# An antibody Fv against an archaeal ACT domain

The target is an ACT domain-containing protein from Candidatus Altarchaeota, or possibly one domain of it, with the sequence: MKFTAVLKTESGDAQSVSKALQIDNVDMENFSIDTGAEKDTIVTKIEAEKINTLLSSLDDVIKCQMVAEDNIKKMKNSREVNF

The binder is an antibody Fv made of heavy-chain (HC) and light-chain (LC) variable domains, and it starts as: VH: QVQLVQSGAEVKKPGSSVKVSCKASGGNFSNYVLGWVRQAPGQGLEWVGSVIPINGKTNYARKFQGRVTITADKSSNIAYMELTSLRFEDTAVYYCARLMYWIEIDNIIIIQERRPVWGQGTTVTVSS VL: QSALTQPPSASGSPGQSVTISCTGTYNDVVRYVGVSWYQQHAGKVPKLMIFEVNKRPSGVPDRFSGSKSGNTASLTVSGLQAEDEADYYCSSLDVIEVHWVFGGGTKLTVL

Modelled complex:
């Protein structure tokens, strides 16, 4: 039995953030995480055999996105100072 | 064991409308994606539209946008597909199907795959 | 827009194996959930052969198998028999648009 979650989140830089999240993509027979971007939306698909694994993976993805968003914001602020 | 039973064959004139029903028995479709697909003679399988009965969310293929309305009554377990302004090219067998289990909470969709269950098909013939 | 691309035809001799591909357009790896395969003989209704990528309904021979890698799914028919000559359609659900997507079909010829 397989569960799938699709998480949609907004981002000011969905392309850059999704690329950062894709480093943590997983593709195993019974567990996968895939991240993509569509316009200003990041879409993350998680497949797992157990609901608890699905929920913990959702939590991890959200935490990873928060870190990626913050890091990209810091990079952009650094570039602004150097201009 | 869920079964989908569709309404009977229809013969219609160009410019008229048809409404095909799809009733679930032995189970329900409230938390599922319901899909409608058709097959014209000698042609492939063509998606018409979908509905999620629990929240009424629909989407339609572009070629049918404006001519098709898909509804579902979760209390009676009956879904409907209405196609208006019929053309000769709309002659086909129309199928409903219960697809995946679907839960949508805010920005999270949880899906559990299920064996697709098809209705027996409804032949719609558009002729003068 | 999401679509599934199949080769228009495939062929093999009795006893051989044939694989039919089904590829999503654009790298929409996050859109698709599930893969089904349908067999349709001329003049007949479609028959479900595979669902959930690789599961067979009761009554479908184990010489029919399914797999997926990335945005490409495959149906393999081993030990080909004359009765396997039919049209084969893949299908998936695009969960962003709630779009029940079908491939264009593959005509499998045996001999």
């Amino acid at each position: 039995m397989k569960f799938t979650a699709v998480l949609k989140t907004e981002s000011g830089d969905a392309q850059s953030v999704s690329k950062a999240l894709q480093i943590d993509n997983v593709d195993m027979e019974n567990f996968s995480i895939d991240t993509g971007a569509e316009k200003d939306t990041i879409v993350t698909k998680i497949e797992a055999e157990k609901i608890n694994t699905l929920l913990s993976s959702l939590d991890d993805v959200i935490k990873c996105q928060m870190v990626a968003e913050d890091n990209i914001k810091k990079m952009k602020n650094s570039r602004e100072v150097n201009f | 064991q869920v079964q989908l039973v569709q309404s009977g064959a229809e013969v219609k004139k160009p410019g008229s409308s048809v409404k095909v029903s799809c009733k679930a028995s032995g189970g329900n479709f409230s938390n599922y994606v319901l899909g409608w697909v058709r097959q014209a003679p000698g042609q492939g399988l063509e998606w018409v539209g979908s509905v999620i009965p629990i929240n009424g969310k629909t989407n339609y293929a572009r070629k049918f946008q404006g001519r098709v309305t898909i509804t579902a009554d979760k209390s009676s377990n009956i879904a409907y597909m209405e196609l208006t302004s019929l053309r000769f090219e709309d002659t086909a067998v129309y199928y409903c199907a219960r697809l995946m289990y679907w839960i949508e909470i805010d920005n999270i969709i949880i899906i559990q795959e299920r064996r697709p269950v098809w209705g027996q098909g409804t032949t719609v013939t558009v002729s003068s | 827009q999401s679509a599934l691309t199949q080769p228009p035809s495939a062929s093999g001799s009795p006893g051989q194996s044939v694989t039919i591909s089904c590829t999503g357009t654009y790298n929409d790896v996050v859109r698709y959930v599930g893969v089904s395969w349908y067999q349709q003989h001329a003049g007949k209704v479609p028959k479900l052969m595979i669902f959930e990528v690789n599961k067979r309904p009761s009554g479908v021979p184990d010489r029919f198998s399914g797999s997926k890698s990335g945005n490409t799914a495959s149906l393999t028919v081993s030990g080909l028999q004359a009765e396997d000559e039919a049209d084969y359609y893949c299908s998936s659900l695009d969960v962003i648009e709630v779009h029940w997507v079908f491939g264009g079909g593959t005509k499998l010829t045996v001999l």

Residues are numbered sequentially along each chain, not by an antibody scheme. All structures and binding effects described here are computed, and none is measured.

The site centres on the target's first β-strand. In the starting model, the long CDR-H3 loop runs antiparallel to it, with HC N107, I109 and I111 forming backbone hydrogen bonds to target K8, V6 and T4, respectively. CDR-L1 and CDR-L3 rest on the neighbouring sheet, around target V43 and K45. Each trial mutates the running best, initially the starting design, and is compared with it.

## CDR-H3 along the target's first strand

Trial 1 makes the mutation HC I108→F, replacing a side chain that packs against target L7. Given this mutation, the variant is expected to fall far short of the running best in binding the target. The model no longer places the binder with confidence, so no new contacts can be read. Phenylalanine keeps the hydrophobic character, but its rigid ring may be too bulky for the space beside L7.

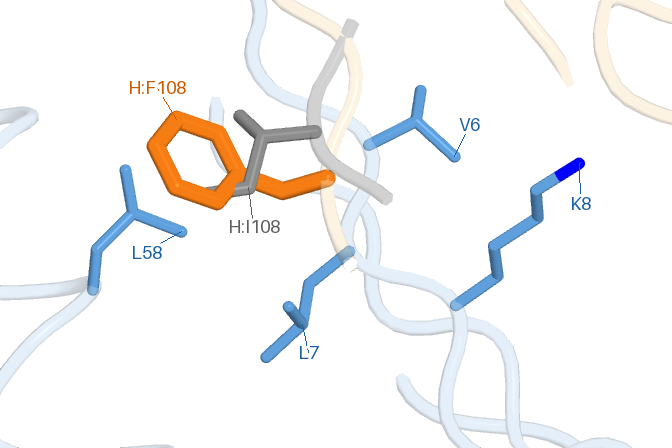
HC I108→F near target V6, L7, K8 and L58, with the old side chain in gray, the new one in orange and the target's residues in blue. Each close-up shows one of several predicted models, with close polar atoms joined by dashes; the text goes by what most predictions agree on, which may be fewer bonds.

Trial 2 changes the same contact with target L7 through HC I108→M. Bearing this substitution, the binder is predicted to bind much less strongly, and its placement is again uncertain. Methionine is flexible and close to isoleucine in volume, so bulk cannot explain both results. Both replacements lack the β-branch that favours an extended backbone, which suggests that shape and strand propensity matter here. HC I108 stays.

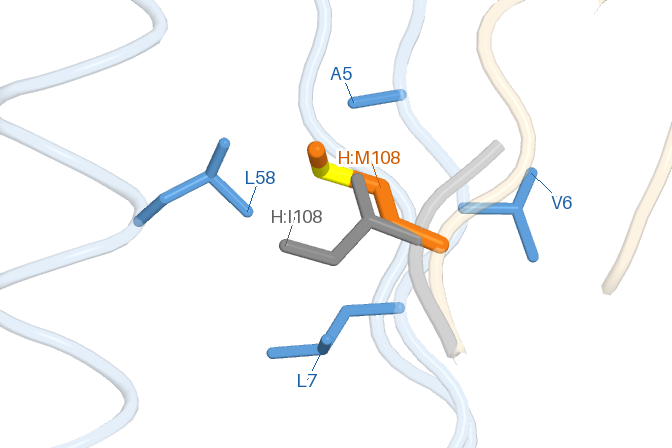
HC I108→M beside target A5, V6, L7 and L58.

Trial 3 combines HC D106→G with HC E113→H. D106 has no stable contact with the target, while E113 lies close to the like charge of target E47. Under these mutations, predicted affinity holds about steady, and neither is kept. G106 also makes no stable contact. H113 pairs its backbone with target K2, packs against target K2 and F3, and hydrogen-bonds to target T4. These contacts look favourable and do not explain the lack of a gain.

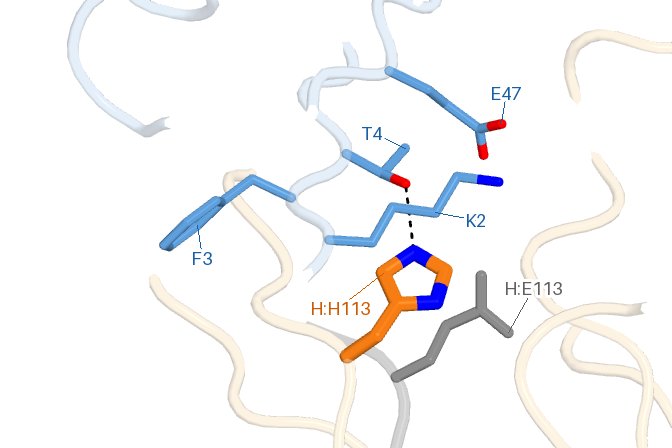
HC E113→H with target K2, F3, T4 and E47.

Trial 4 again removes the acid near target E47 with HC E113→H, this time alongside LC P57→A, at a CDR-L2 position with no lasting target contact. Of the two designs, the better predicted binder is the variant, by a wide margin, and it becomes the running best. H113 makes the same contacts as in trial 3, and A57 stays off the interface. Elsewhere, LC I96 gains packing on target K8, and HC Q112 loses its contact with target M1. Histidine plausibly relieves charge repulsion and extends the strand pairing. However, neither mutation is tested alone, and the contacts do not show why trials 3 and 4 differ so much.

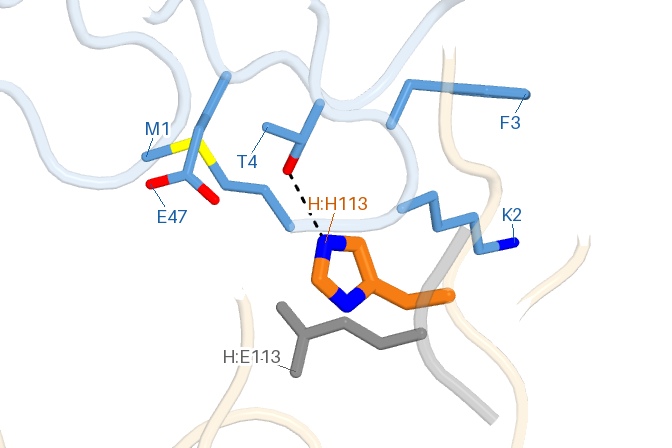
HC E113→H among target M1, K2, F3, T4 and E47.

## The sheet face and the target's N-terminus

Trial 5 introduces LC V33→Q and LC V95→L, where the valines pack against target T4 and V6, respectively. Given this pair, the variant is expected to bind far more weakly than the running best. Q33 holds no contact, L95 only grazes target T4, and the binder shifts. HC Q112 regains target M1 and LC I96 reaches target V6, but CDR-L1 loses the hydrogen bond from LC V29 to target K45, the packing of LC V30 on target V43, and the salt bridge from LC R31 to target E38. Longer side chains may fit poorly against the sheet, although either mutation could be responsible.

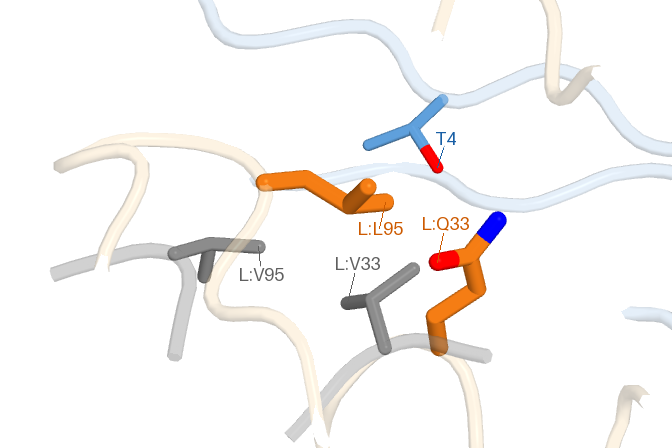
LC V33→Q and LC V95→L near target T4, with the old binder superposed on the new pose.

Trial 6 makes HC H113→R, replacing the histidine that engages target K2, F3 and T4. With this substitution, the binder is modelled as binding much less strongly, and no reliable pose emerges. Arginine might seem a natural partner for target E47, but it is long and would also bring positive charge close to target K2. Reversing the original charge does not appear to be enough.

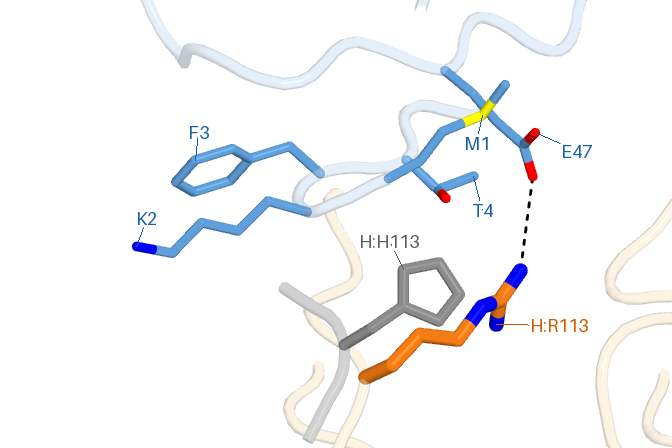
HC H113→R in the region of target M1, K2, F3, T4 and E47.

Trial 7 pairs HC I111→Y with HC Q112→V. I111 shares backbone hydrogen bonding with target T4, and Q112 packs against target F3. Under these mutations, predicted affinity drops sharply, and the arrangement of the complex becomes uncertain. Tyrosine could crowd the paired strands, or valine could be too short to cover F3; the trial cannot separate these possibilities.

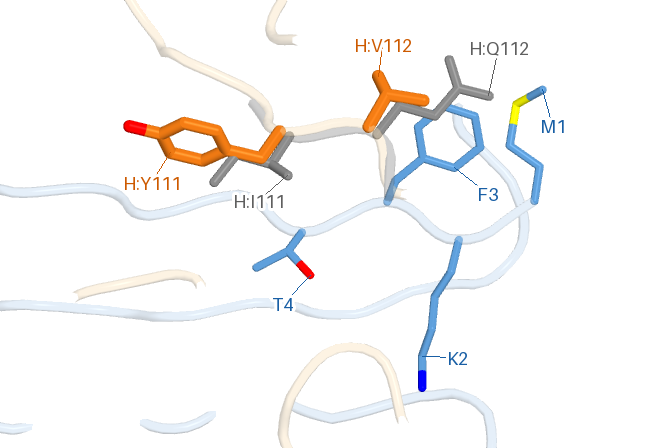
HC I111→Y and HC Q112→V opposite target M1, K2, F3 and T4.

Trial 8 makes HC H113→W, again exchanging the side chain that lies on target K2 and F3 and bonds to target T4. Of the two designs, the running best is predicted to be by far the better binder. The variant cannot be positioned confidently. Tryptophan retains an aromatic ring and an NH donor, so its greater size, or the different position of that donor, is a likely obstacle.

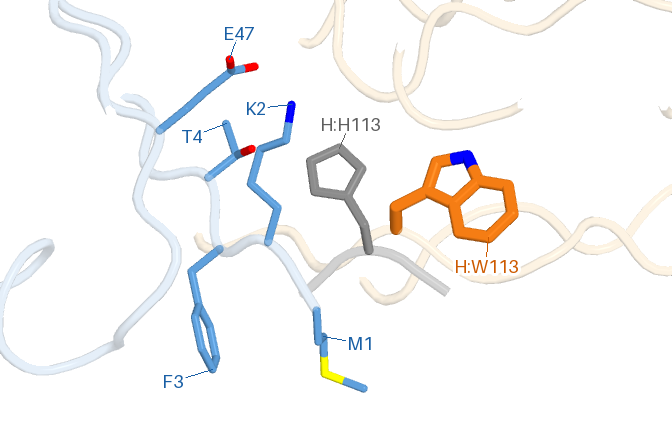
HC H113→W alongside target M1, K2, F3, T4 and E47.

Trial 9 combines HC D106→G, at a position without stable contacts, with HC Q112→E, at the residue lying against target F3. Given these mutations, the variant is expected to surpass the running best, and both are carried forward. G106 remains free of the target and E112 still packs on F3, so the contacts do not account for the gain. Glutamate preserves the shape of glutamine and might benefit from the nearby target K2, though no salt bridge is seen. Glycine might ease the turn leading into the paired strand, but it brings no net gain in trial 3 and is never tested alone.

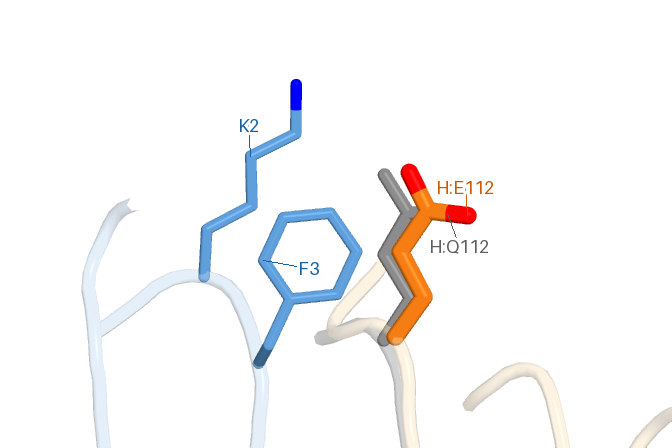
HC Q112→E next to target K2 and F3.

## The two sides of the paired strand and CDR-L1

Trial 10 introduces HC I108→S and HC H113→Y. I108 now packs against both target L7 and the helix residue L58, while H113 engages target K2, F3 and T4. Bearing both substitutions, the binder is predicted to bind far less strongly, with no dependable pose. Serine gives up a branched hydrophobic side chain, and tyrosine puts a larger ring in place of histidine. Earlier single mutations suggest that either change could be damaging.

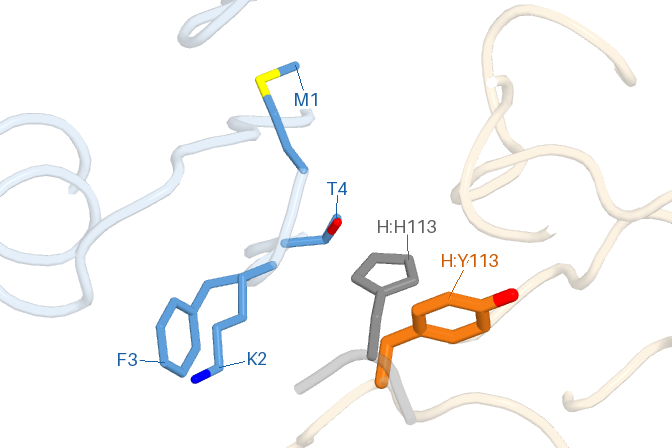
HC H113→Y near target M1, K2, F3 and T4, with the variant superposed on the earlier design's pose.

Trial 11 makes the single mutation LC Y32→Q in CDR-L1, where the tyrosine's backbone hydrogen-bonds to target K45. Under this mutation, predicted affinity goes up, and the variant becomes the running best. The backbone of Q32 bonds to target E47 instead. Because the bond comes from the main chain in both cases, the side chain probably acts indirectly, with the slimmer, polar glutamine letting the loop settle differently on this charged part of the sheet.

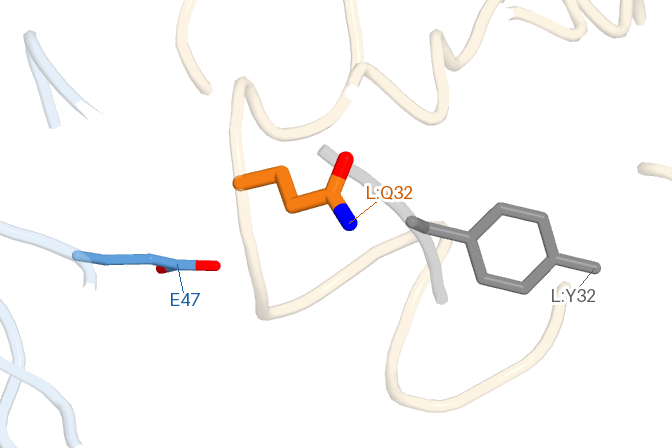
LC Y32→Q beside target E47, with the old binder superposed on the new pose.

Trial 12 combines HC I110→D with LC Y26→R. I110 lightly brushes target T4 and the helix residues I51, L54 and L55, and Y26 hydrogen-bonds to target D27. Of the two designs, the running best is expected to bind much better, and the variant has no trustworthy placement. Aspartate is a poor strand former and would set a charge against a hydrophobic patch, which makes it the more obvious suspect. Arginine could in principle pair with target D27, but its own effect is unknown.

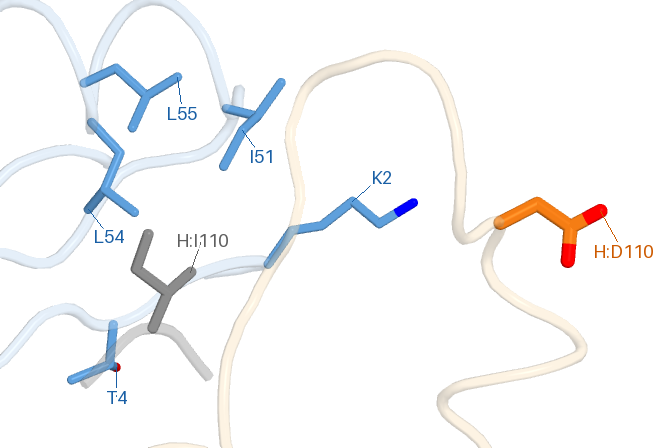
HC I110→D near target K2, T4, I51, L54 and L55, with the variant superposed on the earlier design's pose.

Trial 13 introduces HC H113→I and LC I96→F. H113 by now also packs on target M1 and bonds to its backbone, in addition to engaging target K2, F3 and T4. I96 lies against target T4, V6 and K45. Given these mutations, the variant is expected to fall well short of the running best, and the model cannot settle on a pose. Isoleucine cannot make histidine's side-chain hydrogen bonds, and phenylalanine may be too large for its place on the sheet. Either or both may contribute.

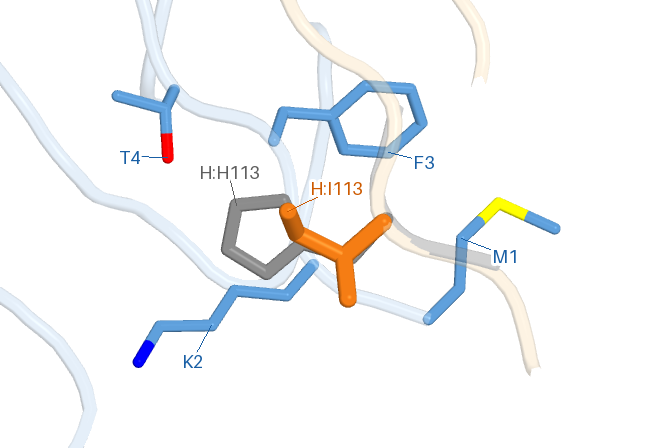
HC H113→I with target M1, K2, F3 and T4.

Trial 14 pairs HC H113→G with LC Q32→Y, changing the residue that covers target M1 to T4 and the one whose backbone bonds to target E47. Bearing these substitutions, the binder is predicted to bind much less strongly. Neither new residue keeps a stable contact. Also lost are the hydrogen bond from LC Y26 to target D27, the salt bridge from LC R31 to target E47, and the packing of LC V95 on target T4. Restoring tyrosine reverses trial 11 and probably explains part of the decline, while flexible glycine may let the end of the paired strand fray.

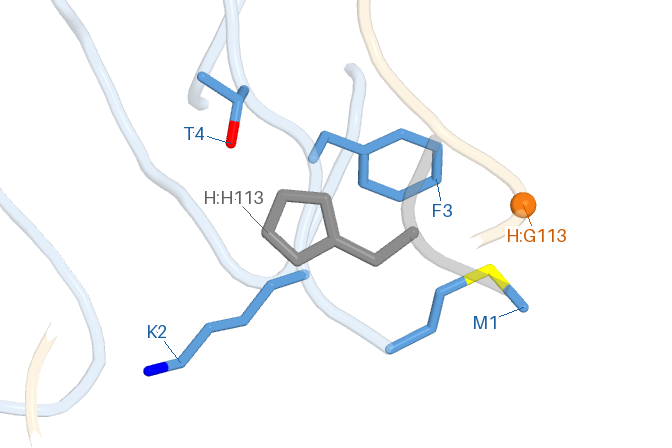
HC H113→G facing target M1, K2, F3 and T4.

Trial 15 makes HC N107→W and HC I109→V. N107 pairs its backbone with target K8 and makes a further hydrogen bond to that residue's main chain, while I109 pairs with target V6. Under these mutations, predicted affinity goes down, though less steeply than in the other losses. Both backbone pairings survive, and W107 packs against target L7 and T9, but the extra bond to K8 disappears. The new packing may not repay the loss of that bond, or the smaller valine may fill its space less well. Neither mutation is kept.

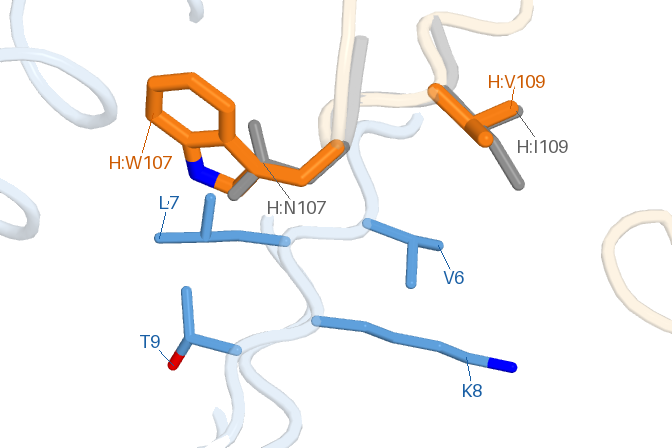
HC N107→W and HC I109→V along target V6, L7, K8 and T9.

## The resulting complex

The best design overall is the variant from trial 11, which carries HC D106→G, Q112→E and E113→H together with LC Y32→Q and P57→A. Its interface is modelled with confidence, and it is predicted to bind far better than the starting design.

Its sequence is: VH: QVQLVQSGAEVKKPGSSVKVSCKASGGNFSNYVLGWVRQAPGQGLEWVGSVIPINGKTNYARKFQGRVTITADKSSNIAYMELTSLRFEDTAVYYCARLMYWIEIGNIIIIEHRRPVWGQGTTVTVSS VL: QSALTQPPSASGSPGQSVTISCTGTYNDVVRQVGVSWYQQHAGKVPKLMIFEVNKRASGVPDRFSGSKSGNTASLTVSGLQAEDEADYYCSSLDVIEVHWVFGGGTKLTVL

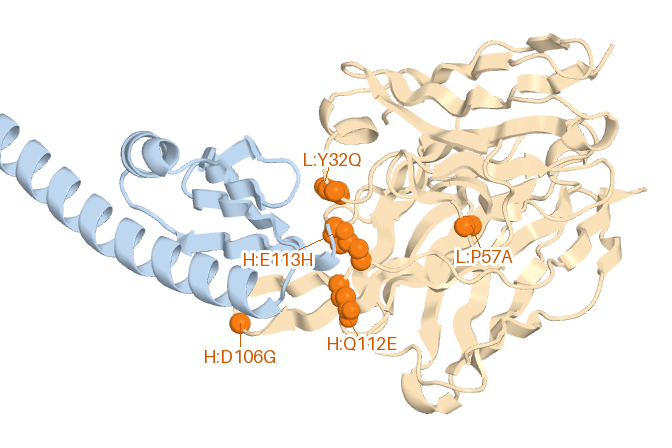
The whole final complex, with the target in pale blue, the binder in pale orange and the side chains that differ from the start as orange spheres.

## What the target asks of a binder

The predictions favour a CDR-H3 that extends the target's sheet, with HC positions 107, 109, 111 and 113 pairing with target K8, V6, T4 and K2. The clearest side-chain preferences are for isoleucine at HC 108, against target L7 and L58, and histidine at HC 113, where a compact ring can both pack and hydrogen-bond at the target's N-terminus. Evidence from paired mutations also supports asparagine at HC 107, isoleucine at HC 109 to 111, and glutamate at HC 112 against target F3.

On the light chain, the predictions favour glutamine over tyrosine at LC 32. In the best model, its backbone bonds to target E47, LC Y26 bonds to target D27, and LC R31 forms salt bridges with both acids. Compact, branched residues at LC 95 and 96 cover target T4, V6 and K45.

The changes to avoid are phenylalanine or methionine at HC 108 and arginine or tryptophan at HC 113. Less certainly, the predictions also disfavour an acid near target E47, a charge facing the helix patch of target I51, L54 and L55, and larger side chains at LC 33, 95 and 96 or HC 111.